Q: The target is a thiamine-binding protein domain-containing protein from Euryarchaeota.

Target sequence: MIVAEFSMVPMGSGTSAGDYIKAIHHILGEAEVNFIPGPMSTAVEGKSLQELFDLMEKANDKLVQMGVKRIITTIRIDMRLDKEISMQSKLSRVRSDSN

Starting minibinder: SNFTVTIFKRENEDYVYVILMYRNYDTGIIVMFAVMIVKEGGGGEEDEEIEGLSVEEKVEPALEDILEVAEENPDFDDEVIEAVEEAIEEFLAQ

Predicted structure:
């Protein structure tokens, strides 16, 4: 499994970020991938780079339907060859730091 | 330094992506910035290109925004930022 963090910044739009985030979470739920929603980014567990790119494209398609003309999507992937990581392992570190 | 920065484009009927990809071979970190631009006149009827505008001309403001976002990224030091700037300049000079 590959862990990625998606951050999407619609440019020149008047629609609130909450509406975009809700739409993104709906797409991830339909794809039945493990994800952890956040206010500005979403952590996603994918099987391959291709799956993650397809999810990014679906999310961008939805934002276009909502009137967005330009989007910057940032995807950060921790791709340690020969090792598997998970959102659970990364989330445990975050929760410890935030206490 | 053991990283690459590349820019490439990908296109469908309704929009075009310009993708800047950073890959660090030491850490295994990949960061991609995808700039999506809606094609004007994209009612699906037009055969190809938007008249009078290049992809590079449409994406220049967004690539400048990518640079600002990259400057805030904790994975990017000054060497990486310089590489991002150079890649953007090369792409826009086409």

A: All structures and binding outcomes here are computed predictions, not laboratory measurements.

Q: What does D65T do to the binder?

A: It gives a better predicted binder and becomes the running best. In the binder's second helix, D65 has no consistent partner, whereas threonine rests against the target's I72. An uncharged side chain with a methyl group plausibly suits that nonpolar neighbor better than a carboxylate. The binder also shifts on the target, so the cause may not be purely local.

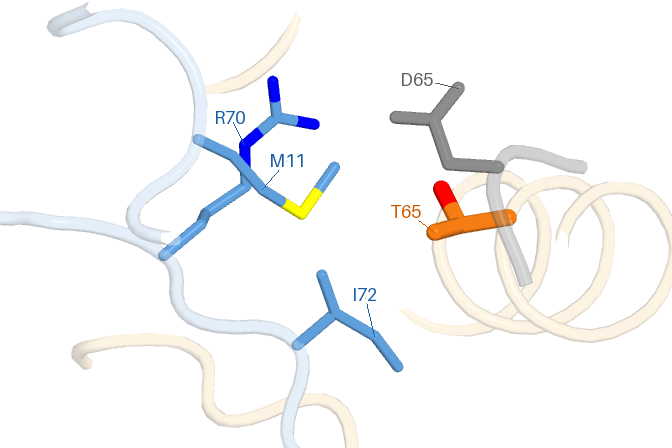
D65T, with the old side chain in gray, the new one in orange, and target residues M11, R70 and I72 in blue. In every panel, a dashed line is a polar contact in that particular model; the text counts only contacts that most of the models share.

Q: With T65 in place, how does T27N fare?

A: The prediction is essentially unchanged, so T27 stays. Threonine and asparagine are both small and polar, and from this binder loop each only grazes the target's D78 and R80.

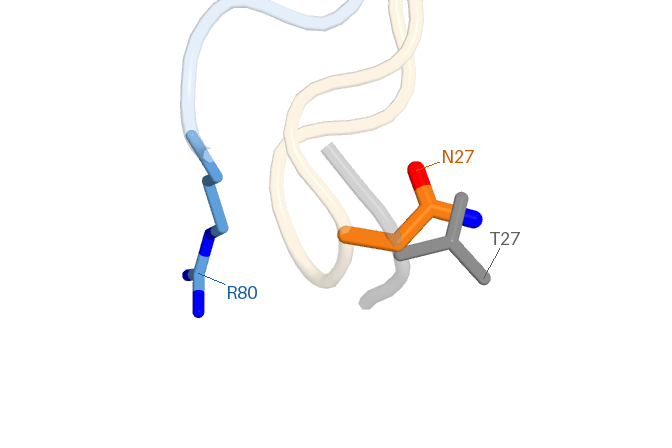
T27N beside target residue R80.

Q: What about F33H?

A: The calculation has no real preference, and the replacement is not kept. On the binder's third strand, F33 lies against the target's T74. Histidine preserves that contact and adds a hydrogen bond to T74, while binder I30 gains contact with target I77. These additions bring no clear advantage.

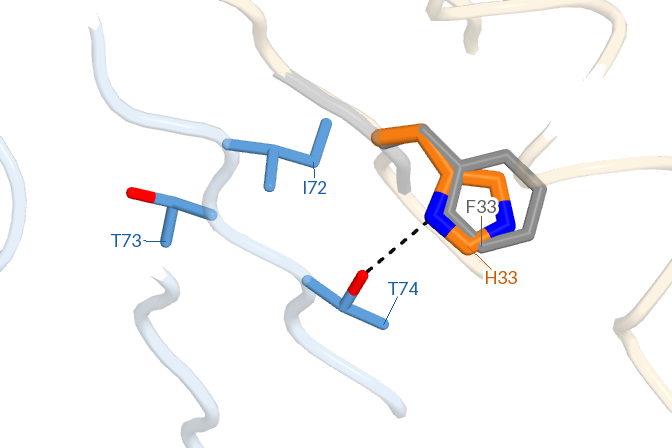
F33H with target residues I72, T73 and T74.

Q: And I30M, on the same strand?

A: Predicted binding holds level, so I30 remains. Isoleucine contacts the target's M79, while the longer, flexible methionine meets L49 and I77 instead. Both keep the backbone hydrogen bond to target I77. This nonpolar patch seems to accept either shape.

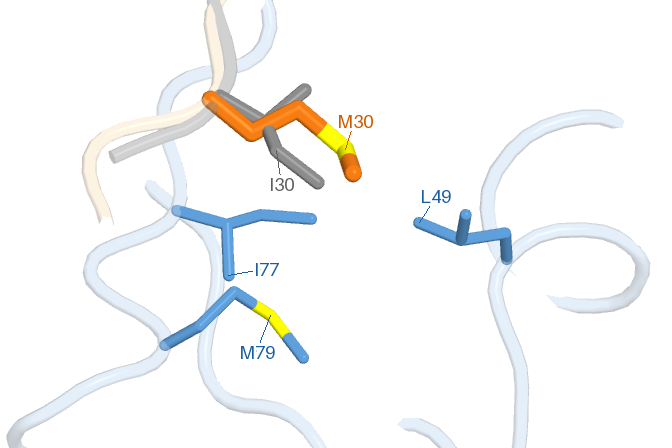
I30M among target residues L49, I77 and M79.

Q: What happens with V69L?

A: It is expected to bind about as well as the running best, which keeps V69. Either aliphatic side chain reaches the target's I72 from the binder's second helix. Elsewhere, binder T65 gains a hydrogen bond to target R70, and binder I29 loses contact with target R76.

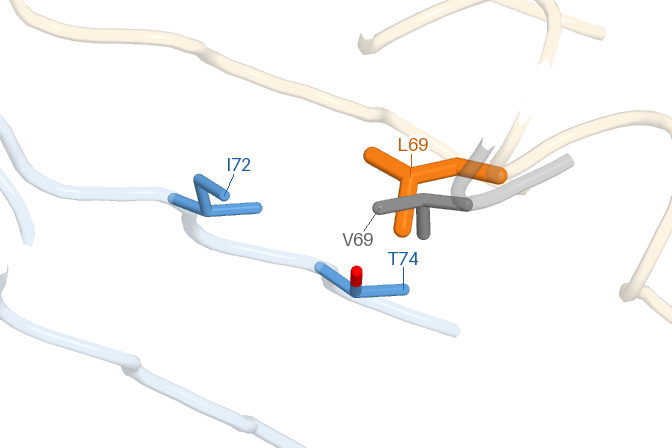
V69L near target residues I72 and T74.

Q: How does Y17N compare?

A: The calculation favors it, and it joins D65T in the running best. From the binder's second strand, tyrosine presses against the target's M56 and E57 and hydrogen-bonds to N60. Asparagine only brushes M56 and N60, while binder I30 gains contact with target L49. Perhaps removing the bulky ring beside the target's helix lets the binder's sheet settle more comfortably, though that is an inference.

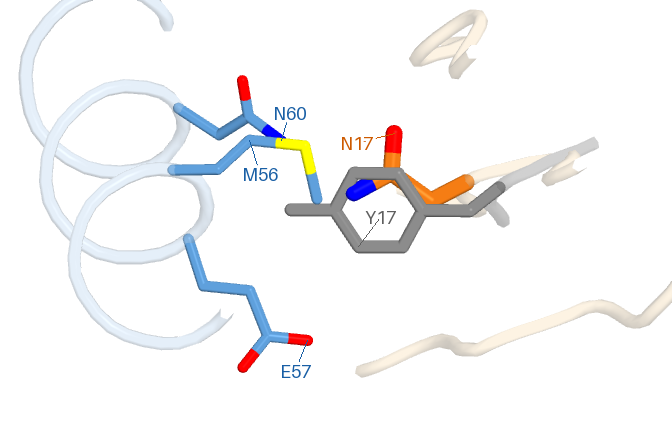
Y17N facing target residues M56, E57 and N60.

Q: What does the M36I trial show?

A: There is little change in predicted binding, and M36 stays. This methionine on the binder's third strand touches the target's N60, V64, R70 and I71. The shorter isoleucine retains N60 and I71, along with the backbone hydrogen bond to I71, and binder A34 loses contact with target M56. Methionine's extra reach appears dispensable.

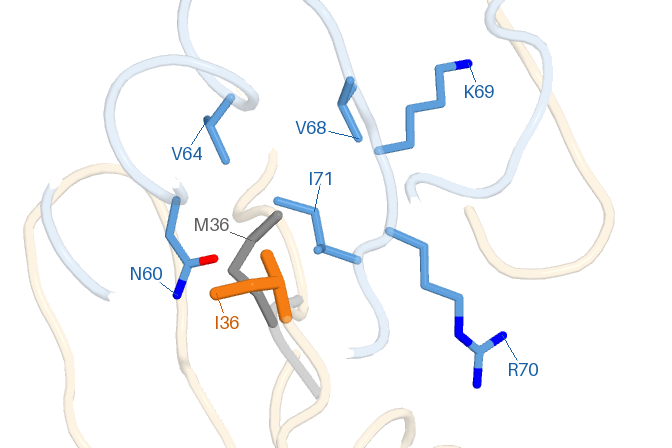
M36I with target residues N60, V64, R70 and I71.

Q: What is the effect of R10I?

A: It is neither favored nor disfavored, so the running best retains R10. On the binder's first strand, arginine leans on the target's F53 and forms a salt bridge with E57. Isoleucine keeps only the F53 contact. Packing also disappears between binder Y15 and target D61, and between binder M32 and target F53. The contacts do not explain why these losses cost so little.

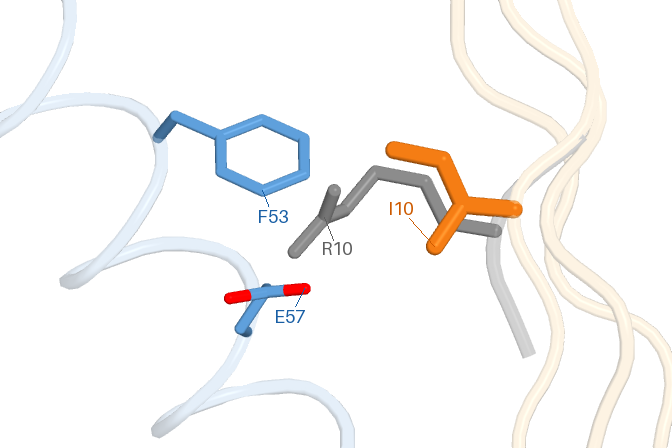
R10I beside target residues F53 and E57.

Q: How about D75W?

A: It makes a comparable predicted binder and is set aside. D75, in a binder loop, forms a salt bridge with the target's R76, which the uncharged tryptophan merely skims. A new salt bridge between binder D47 and target R70 may offset the loss.

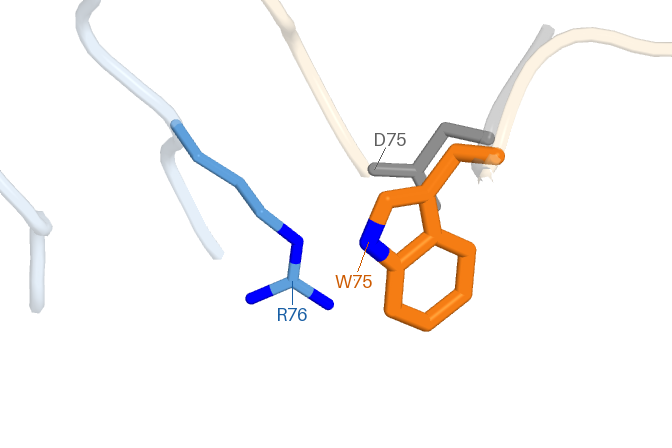
D75W next to target residue R76.

Q: And I29V?

A: Expected binding is about the same, leaving I29 in place. On the binder's third strand, isoleucine sits against the target's R76 and D78. Valine, a carbon smaller, makes only glancing contact with R76, I77 and D78, suggesting that close packing here contributes little.

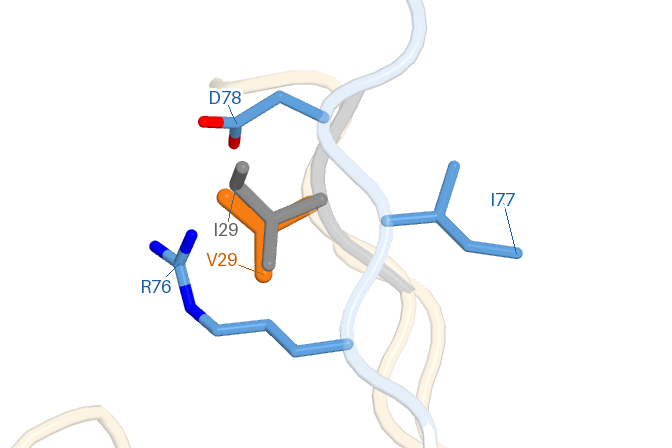
I29V alongside target residues R76, I77 and D78.

Q: What comes of F33I?

A: This design is expected to be a stronger binder, so the running best now carries D65T/Y17N/F33I. Phenylalanine rests on the target's T74, whereas isoleucine only lightly touches T73 and T74, so added contact is not the explanation. Side chains branched at the beta carbon suit strands, and isoleucine may help the binder's third strand hold its shape, but this is tentative.

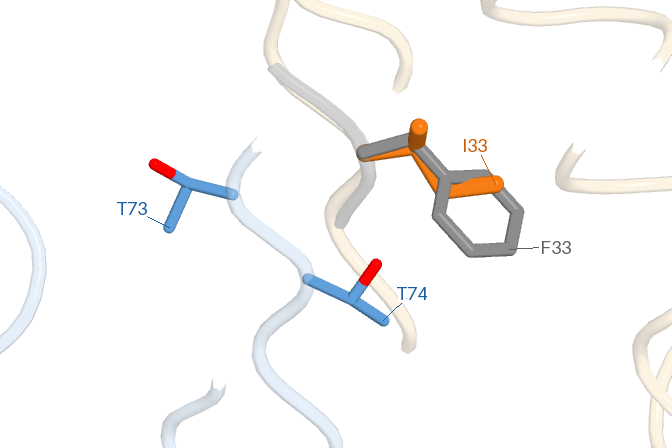
F33I opposite target residues T73 and T74.

Q: From there, what does I33H do?

A: It comes out roughly even in the calculation, and I33 is retained. Histidine contacts the target's T74 and hydrogen-bonds to it. Binder M32 gains contact with target M56, while binder I30 loses its packing with target L49 and I77. Histidine thus matches phenylalanine in the earlier design and isoleucine in this one, which includes Y17N. The surrounding sequence may matter, and beta branching is evidently not required.

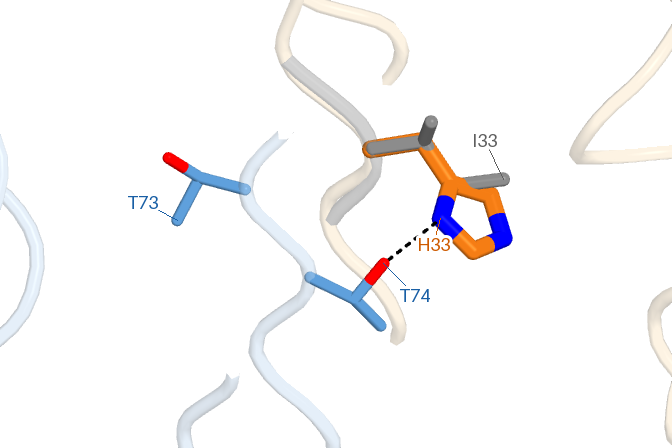
I33H opposite target residues T73 and T74.

Q: How does E51R fare?

A: Predicted binding hardly moves, and E51 stays. Neither side chain makes lasting contact with the target from the binder's first helix, which probably explains why reversing the charge matters so little.

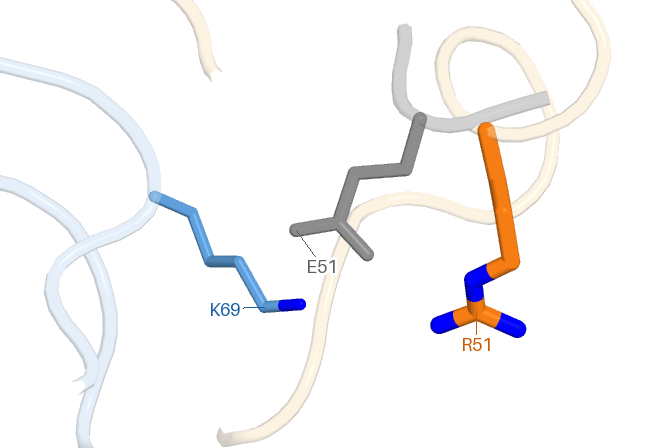
E51R with target residue K69.

Q: What about A34P?

A: It is a far poorer predicted binder and is dropped. In the middle of the binder's third strand, alanine touches the target's M56 and pairs with T73 through the backbone. Proline still shows both interactions and also presses against T73, so the contacts alone do not explain the drop. However, proline lacks an amide hydrogen and restricts backbone angles, so it likely strains the strand that pairs with the target.

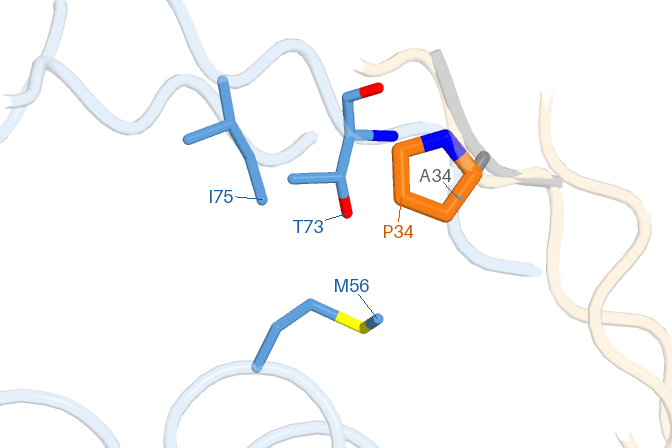
A34P among target residues M56, T73 and I75.

Q: What happens with V38Q?

A: The calculation treats the two about equally, so V38 remains. Further along the binder's third strand, both residues contact the target's V64 and K69 and form a backbone hydrogen bond with K69. Glutamine's methylene groups may stand in for valine's nonpolar surface.

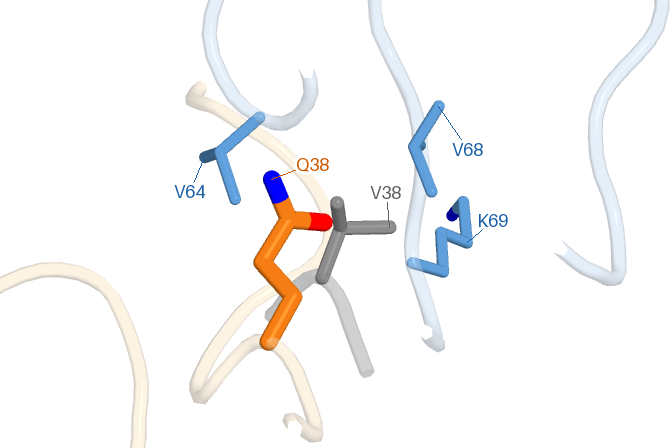
V38Q near target residues V64, V68 and K69.

Q: And G28R?

A: It is expected to bind similarly and is not carried forward. At the start of the binder's third strand, glycine pairs with the backbone of target M79. Arginine keeps that pairing, adds a hydrogen bond to the same backbone, and lies along target M79 and R80. The cost of ordering such a flexible side chain might cancel the benefit.

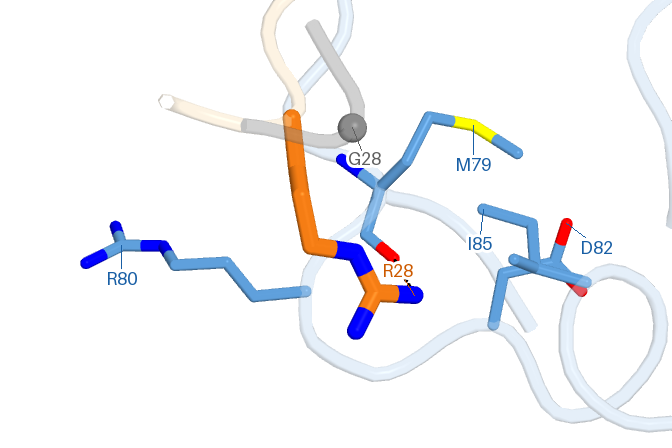
G28R with target residues M79, R80, D82 and I85.

Q: How does T65L compare?

A: Predicted binding is much the same, and T65 stays. On the binder's second helix, leucine gives up threonine's contact with target I72 and just grazes target R70. This suggests that the gain from D65T owes more to removing aspartate, or to the accompanying shift in position, than to touching I72.

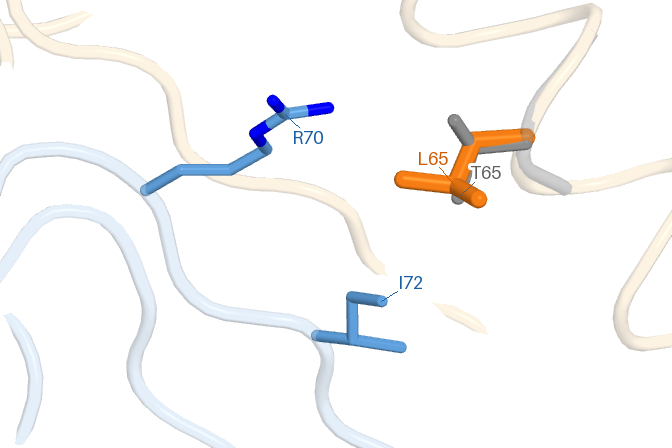
T65L near target residues R70 and I72.

Q: Which design is best overall?

A: The one carrying D65T/Y17N/F33I. It is a far better predicted binder than the start, and its interface is modelled with confidence.

Final sequence: SNFTVTIFKRENEDYVNVILMYRNYDTGIIVMIAVMIVKEGGGGEEDEEIEGLSVEEKVEPALETILEVAEENPDFDDEVIEAVEEAIEEFLAQ

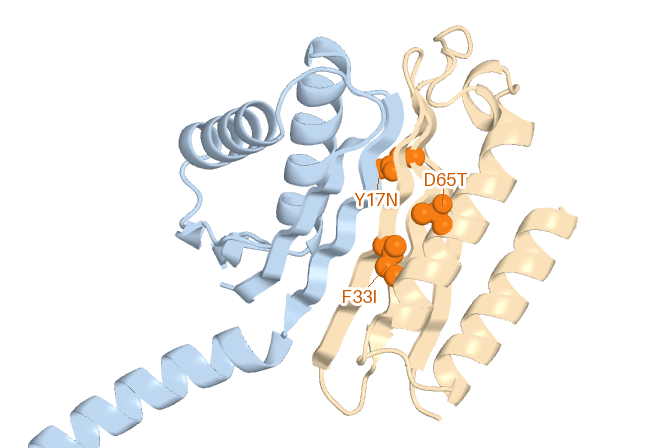
The final complex, with the target in pale blue, the binder in pale orange, and side chains that differ from the start as orange spheres.

Q: What does this target want from a binder?

A: The predictions favor a regular strand paired with the target's own. Binder G28, I30, M32, A34, M36 and V38 form backbone hydrogen bonds with target M79, I77, I75, T73, I71 and K69, respectively.

Mostly nonpolar side chains fill in around that pairing. Binder I30 meets target L49, I77 and M79, and binder F8, I19 and M32 gather around target F53. Binder A34 touches target M56, while binder M36 and V38 cover target V64. There is some latitude, since methionine at 30, isoleucine at 36 and even glutamine at 38 are tolerated. Polar links join binder R10, Y15 and D75 to target E57, D61 and R76, although either salt bridge can be given up at little predicted cost.

The calculation prefers uncharged threonine to aspartate at binder position 65, with leucine doing about as well. It also prefers asparagine to tyrosine at 17, and isoleucine to phenylalanine at 33, where histidine is comparable in the final sequence. Extra contacts alone are no guarantee of better predicted binding. Above all, the predictions argue against proline at 34, in the middle of the pairing strand.